# A minibinder against Steinernema prefoldin subunit 4

A methionine projects from a helix of the target, prefoldin subunit 4 from Steinernema, and meets three side chains of the starting minibinder. The site continues along that helix and takes in two loop segments.

Target sequence: MATKKTVVTSADQAEINQFACLHMDTTEKKDELEKSASTLKSIGEAQDEMLLLDEEDMKSVPYKCGVIFIHCDEDNDEMGEMLEEDKDALESKVAELTEKISRNEKKMGDLKKVLYEKFGDNINLENNDD

Starting binder: SRRRAKRDFLQRFMDFNGALVLGDEEAKEESKADLVEYIEENLSEEGVAKLLERMEQTEALAASGSEEGIGSLLSLDNAVNMANLFGRAQDAQ

Backbone model:
């Protein structure tokens, strides 16, 4: 039963190497994407919390001192702008990661098909982490 | 960065692994020397010893010629486990 043994060529090995490297790059990018998505959620929660509390705090501060009101109002506006800028930058990063992952997964799918056609049961391109 | 070092390690390991699968002794010696140099530049003595031991196991699998040995060399798990071992050795120092 010699049909299960397949001669590996240099070109085949290059494809296997490419698949392994793509898998690692994709795994790293998915981890980074997960962390970025978690940060976006935290930024959204901070923005919501500022909206819910700002009116009450602003009413209390303005009745005491106009200078304090102006300073507190200006500080809140600057913080809101900084959060929005961080959010915009992070959303751009998420979009970039998503696109790179998509391209990688397409390349990996194409390679997986070719390699399984060549090697069948002699190659395992599935990660045991499920 | 640590991620870049891990990627650079994987590329060198896959070159070594490929030379073993192909049975190319010249490519094996060259890729092994390059891989060992990279490991020594990036890891402590303890990490180097761990990676070298695993490389010896990889060579033994290739030398066995068994279907299970060859299948292990062609598995994604082989590449992933080696890259993770390198990453853990980096973190330990």
């Amino acid at each position: 039963m010699a049909t299960k043994k397949t001669v590996v060529t240099s070109a085949d090995q290059a494809e296997i190497n490419q698949f392994a490297c793509l898998h690692m790059d994709t795994t790293e990018k998915k981890d980074e994407l997960e962390k970025s998505a978690s940060t976006l959620k935290s930024i959204g929660e901070a923005q919501d919390e500022m909206l819910l509390l700002d009116e009450e705090d602003m009413k209390s501060v303005p009745y005491k001192c106009g200078v304090i009101f102006i300073h507190c109002d200006e500080d809140n506006d600057e913080m809101g702008e900084m959060l929005e800028e961080d959010k915009d930058a992070l959303e751009s990063k998420v979009a970039e990661l998503t696109e790179k992952i998509s391209r990688n997964e397409k390349k990996m799918g194409d390679l997986k098909k070719v390699l399984y056609e060549k090697f069948g049961d002699n190659i395992n391109l599935e990660n045991n982490d499920d | 960065s640590r991620r870049r070092a891990k990627r650079d390690f994987l590329q060198r390991f896959m070159d070594f692994n490929g030379a073993l699968v192909l049975g190319d002794e010249e490519a094996k010696e060259e890729s092994k020397a390059d891989l060992v140099e990279y490991i020594e530049e990036n890891l402590s003595e303890e990490g180097v010893a761990k990676l070298l031991e695993r490389m010896e196991q990889t060579e033994a699998l290739a030398a066995s010629g068994s279907e299970e040995g060859i299948g292990s060399l062609l598995s994604l798990d082989n590449a992933v486990n080696m890259a993770n071992l390198f990453g853990r050795a980096q973190d330990a120092q």

All structures and outcomes here come from computation, not from experiment. Each step makes one mutation in the template, the best design so far, and a mutation is carried forward only if it improves on that template. Mutated positions and numbered helices always belong to the binder.

## Helices 1 and 4

Step 1. Is the variant with M to L at position 14 predicted to be the better binder?

Result: Yes, it is predicted to be better, and it becomes the template. Both side chains pack against target N17 and A20 from helix 1. Since the partners are unchanged, a plausible reason is that the less flexible leucine fills the same space more snugly.

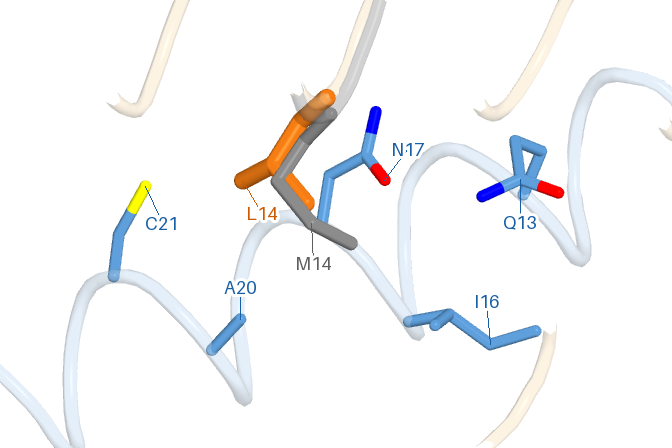
M to L at position 14 beside target N17, A20 and C21, with the old side chain gray, the new one orange and target residues blue. Here and below, any dashes link polar atoms that lie close in one sampled model; the text goes by what most predictions agree on, which may be fewer bonds.

Step 2. Is I to Y at position 70 worth synthesizing for tighter binding?

Result: No, it is predicted to bind worse. The isoleucine in helix 4 has no consistent target contact. Tyrosine reaches target K4, and binder D77 gains a hydrogen bond to the backbone of target N128. These additions do not explain the decline.

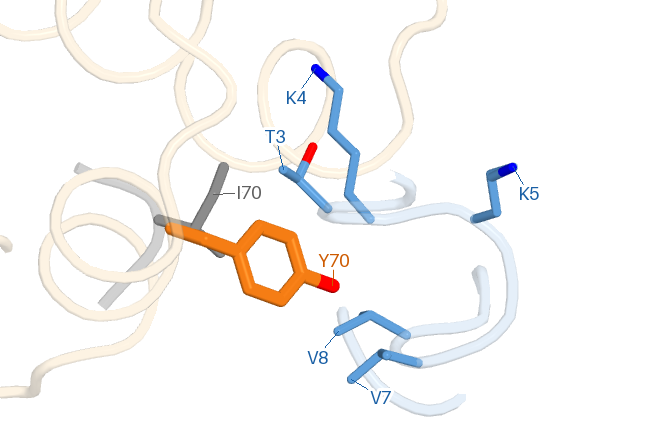
I to Y at position 70, with target K4, V7 and V8.

Step 3. Is predicted binding lost, kept or gained with L to Q at position 10?

Result: It declines sharply. Leucine in helix 1 lies against target C21 and M24, while glutamine keeps only M24. A polar amide probably suits these sulfur-containing, nonpolar neighbors poorly. A new salt bridge from binder R7 to target E28 does not compensate.

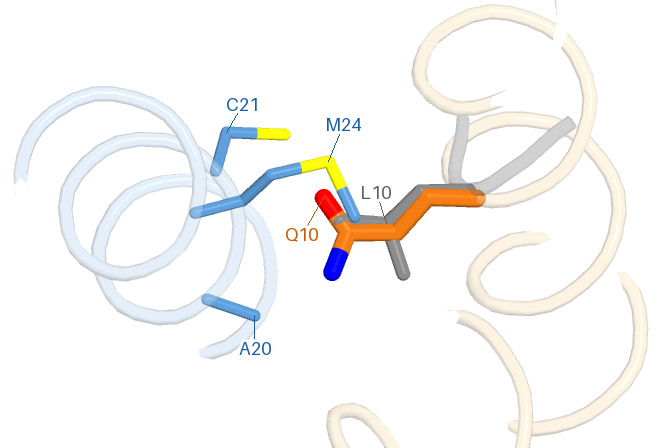
L to Q at position 10, with target A20, C21 and M24.

Step 4. Does L to I at position 10 help, hurt or leave predicted binding unchanged?

Result: It hurts badly. Isoleucine also keeps target M24 and loses C21, and binder K6 comes away from M24. Hydrophobicity alone is thus not enough: leucine, which branches farther from the backbone, seems to have the shape needed to span both target residues.

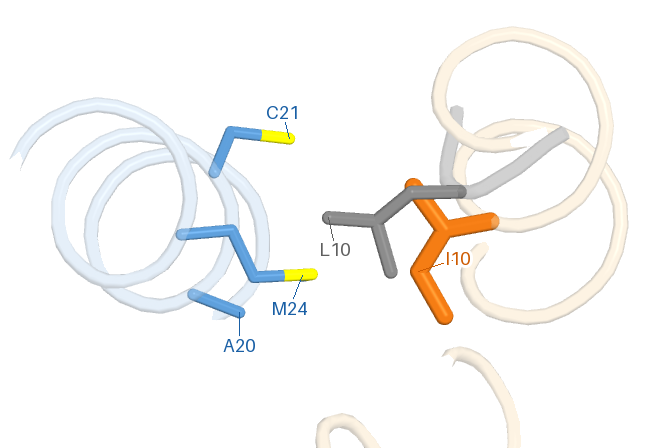
L to I at position 10, with target A20, C21 and M24.

## Helix 5 and position 14

Step 5. Is the variant with V to A at position 80 expected to bind better?

Result: No, it is predicted to be far worse. Valine in helix 5 only grazes target H23 and N127, and alanine makes no lasting contact. So small a loss hardly explains the effect, though valine may also support the binder's own packing.

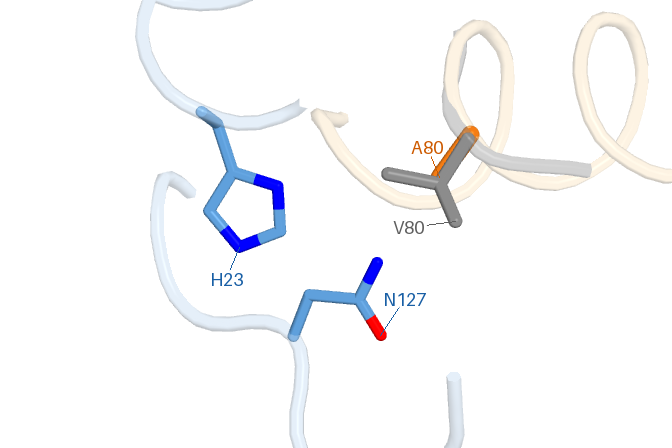
V to A at position 80, with target H23 and N127.

Step 6. Does L to I at position 76 merit synthesis if tighter binding is the goal?

Result: No, weaker binding is predicted. Leucine in helix 5 nestles among target F19, A20, H23, L125 and N127, and forms a backbone-to-backbone hydrogen bond with target N124. Isoleucine retains all of this except N127, suggesting that its shape fills the pocket less completely.

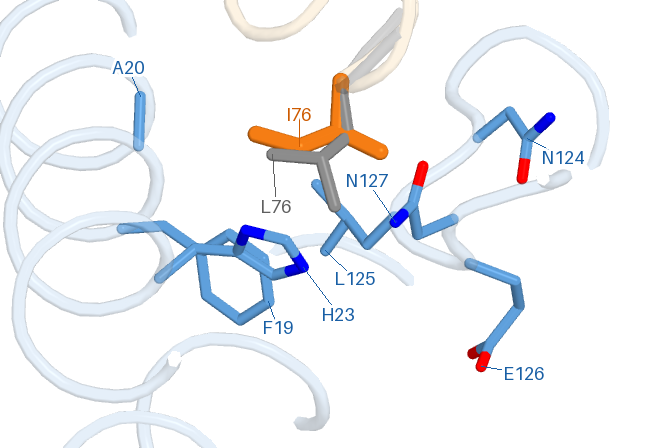
L to I at position 76, with target F19, A20, H23, L125 and N127.

Step 7. What becomes of predicted binding with L to Q at position 14?

Result: It falls steeply. Glutamine still touches target N17 and adds a hydrogen bond to it, but gives up target A20. Methionine and leucine both cover that alanine, so nonpolar packing appears to be worth more here than the new bond.

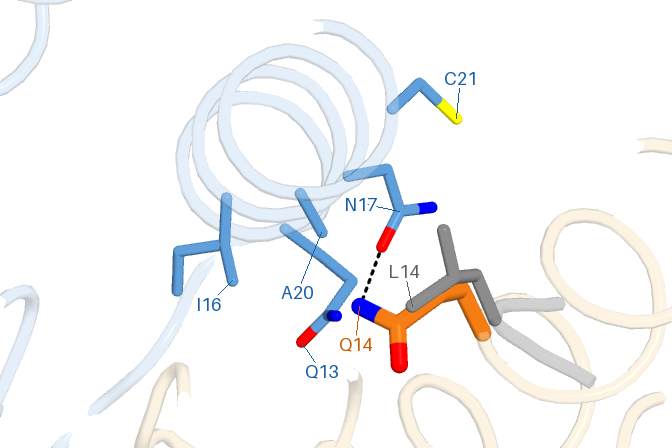
L to Q at position 14, with target N17, A20 and C21.

Step 8. Is D to H at position 77 predicted to be helpful, harmful or neutral?

Result: It is very harmful in the prediction. Aspartate in helix 5 brushes target E126, N127 and N128. Histidine packs against target D129 and hydrogen bonds to it, and the bridge from binder R7 to target E28 appears again. These gains leave the drop unexplained. Aspartate often stabilizes the start of a helix, and that role may be lost.

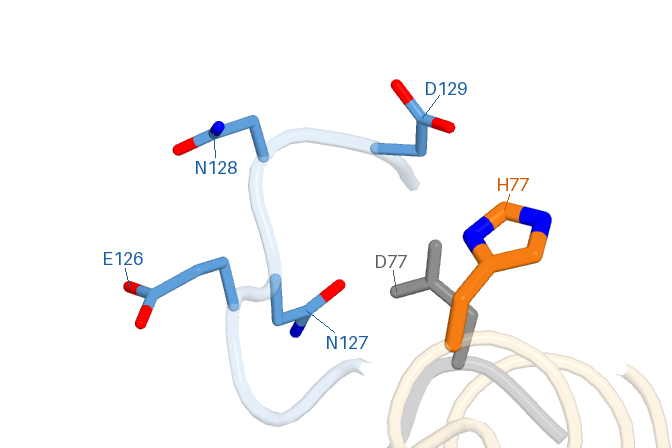
D to H at position 77, with target E126, N127, N128 and D129.

Step 9. Is the variant with L to K at position 76 predicted to be the better binder?

Result: No, it is predicted to be much worse. The complex cannot be modelled with confidence, so no contacts can be assigned to lysine. Placing a charge where leucine meets target F19, A20 and L125 is probably costly.

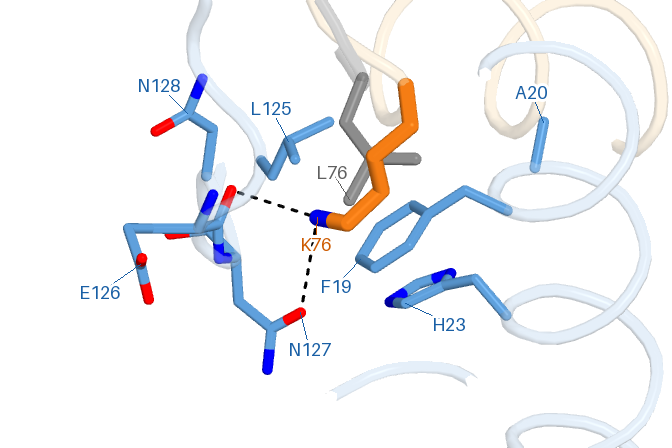
L to K at position 76, with target F19, A20, H23 and L125.

## Along helix 1, and the position 76 pocket

Step 10. Is K to T at position 6 worth making for tighter binding?

Result: Probably not, as predicted binding looks unchanged. Threonine rests on target M24 just as lysine does, so the positive charge seems dispensable. Binder R7 pairs with target E28, and binder L74 gains target I16 and F119, with no net benefit.

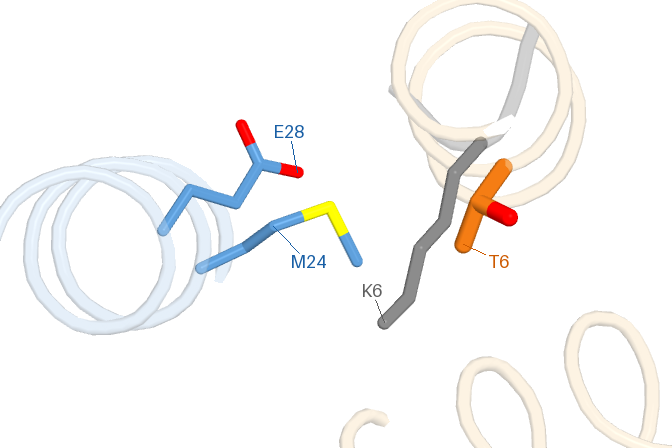
K to T at position 6, with target M24 and E28.

Step 11. Is predicted binding lost, kept or gained with L to F at position 76?

Result: It drops greatly, and again no reliable bound arrangement emerges. The rigid ring may be too large for the space leucine occupies between target F19, H23 and L125. Together with isoleucine and lysine, this points to a pocket selective for both shape and chemistry.

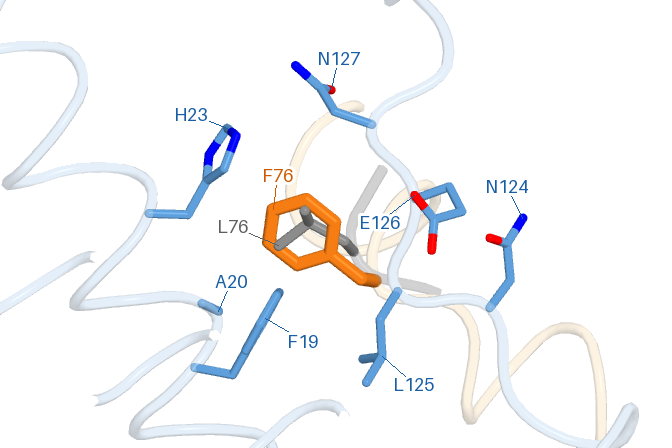
L to F at position 76, with target F19, A20, H23 and L125.

Step 12. How does G to T at position 18 rate for predicted binding?

Result: It is neutral. Glycine in helix 1 only skims target Q13. Threonine packs against Q13 and hydrogen bonds to target N17, and binder V21 also reaches Q13. Some cost may offset these gains, perhaps that of fitting a beta-branched residue into a helix.

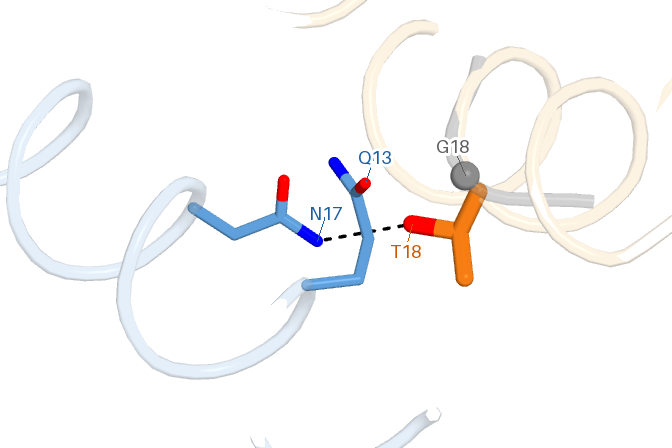
G to T at position 18, with target Q13 and N17.

Step 13. Is the variant with K to Y at position 6 expected to bind better?

Result: No, it is predicted to be far worse, and its placement on the target is uncertain. Flexible lysine and small threonine both fit beside target M24, so a bulky ring may crowd this spot.

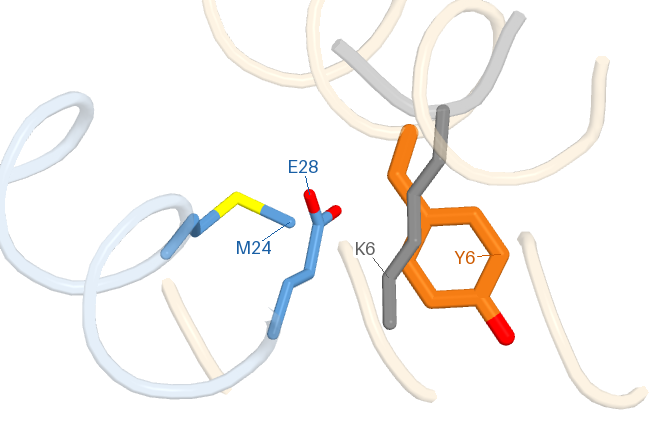
K to Y at position 6, with target M24 and E28.

Step 14. Is G to S at position 18 worth synthesizing for tighter binding?

Result: Yes, likely so: it is predicted to bind better and becomes the template. Where glycine has no side chain to offer, serine packs against target Q13 and hydrogen bonds to both Q13 and N17. Threonine bonds only to N17, so the smaller side chain probably lets the hydroxyl reach both amides. Binder R7 also gains target E28, and binder L74 gains target I16 and F119, but the same contacts bring no improvement in step 10.

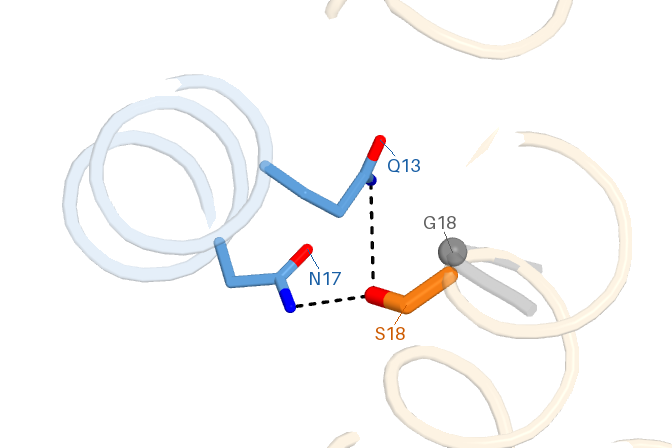
G to S at position 18, with target Q13 and N17.

Step 15. What becomes of predicted binding with D to E at position 8?

Result: It is preserved. Neither residue makes a consistent target contact from this spot on helix 1, and the mutation keeps the charge, so little change makes sense.

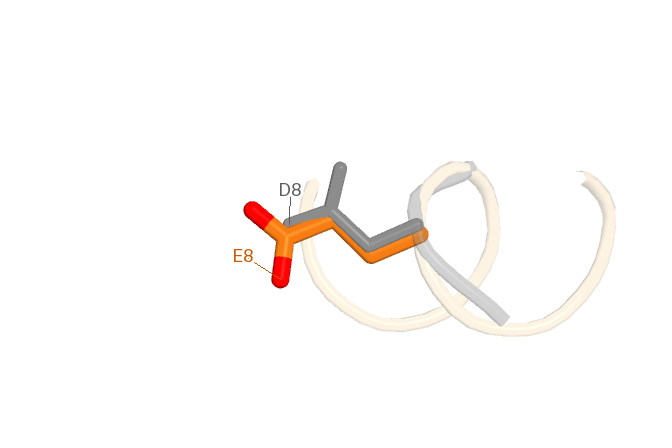
D to E at position 8, with no target residue near enough to be drawn.

## The alanines of helix 5

Step 16. Does A to L at position 79 help, hurt or leave predicted binding unchanged?

Result: It hurts. Alanine lightly touches target A20, and leucine adds only a glancing contact with target I16. Meanwhile binder L74 loses target F119, and binder S75 loses its packing and hydrogen bond with target N124. The extra bulk may push this stretch of the binder away.

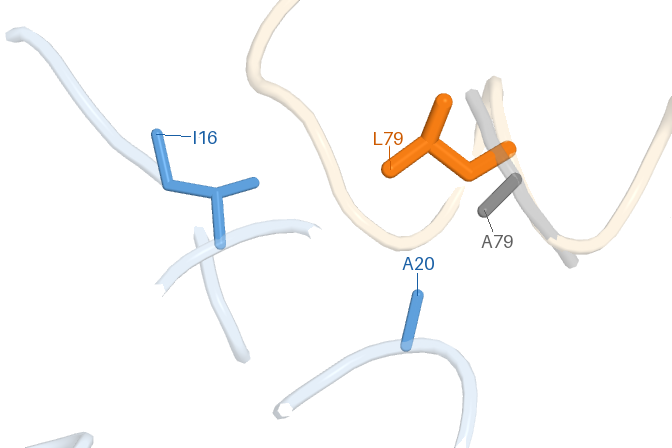
A to L at position 79, with target I16 and A20.

Step 17. Is the variant with A to S at position 83 predicted to be the better binder?

Result: No, it is predicted to be comparable. Both small residues sit at the fringe of target M24, where a hydroxyl seems to gain and cost little.

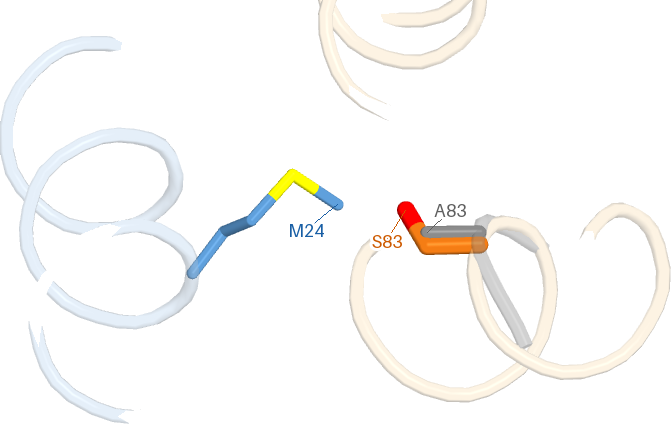
A to S at position 83, with target M24.

## The whole interface

The best design carries M to L at position 14 and G to S at position 18. It is predicted to bind far better than the start, with a confidently modelled interface.

Final binder: SRRRAKRDFLQRFLDFNSALVLGDEEAKEESKADLVEYIEENLSEEGVAKLLERMEQTEALAASGSEEGIGSLLSLDNAVNMANLFGRAQDAQ

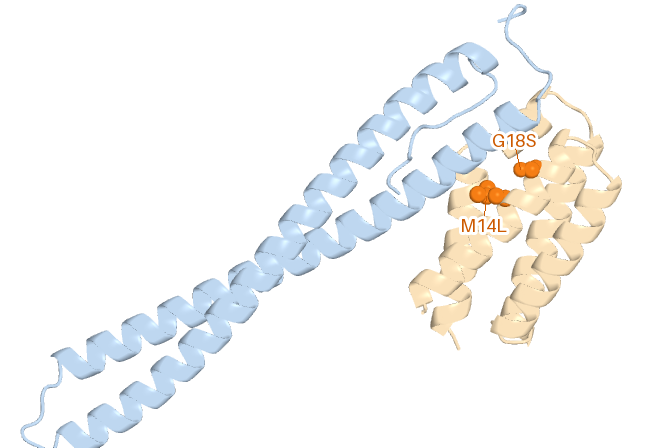
The final complex, with the target pale blue, the binder pale orange and side chains that differ from the start as orange spheres.

## What this target wants

The predictions favor three well-fitted binder leucines: L10 across target C21 and M24, L14 on target N17 and A20, and L76 in the pocket around target F19, H23 and L125. At position 18 they favor serine, a small polar residue that bonds to target Q13 and N17.

Several unmutated residues complete the modelled interface. Binder R3 and R7 form salt bridges with target E32 and E28, binder V21 and L22 cover target V8 to S10 and Q13, and binder L74 packs against target V8, I16, F119 and I123. Binder S75 and L76 hydrogen bond to the backbone of target N124.

The predictions also favor keeping binder I70, D77, A79 and V80, although they touch the target little or not at all. Threonine at position 6, glutamate at 8 and serine at 83 are tolerated. The changes to avoid are glutamine at 10 or 14, lysine at 76, isoleucine at 10 or 76, aromatic rings at 6, 70 or 76, and extra bulk at 79.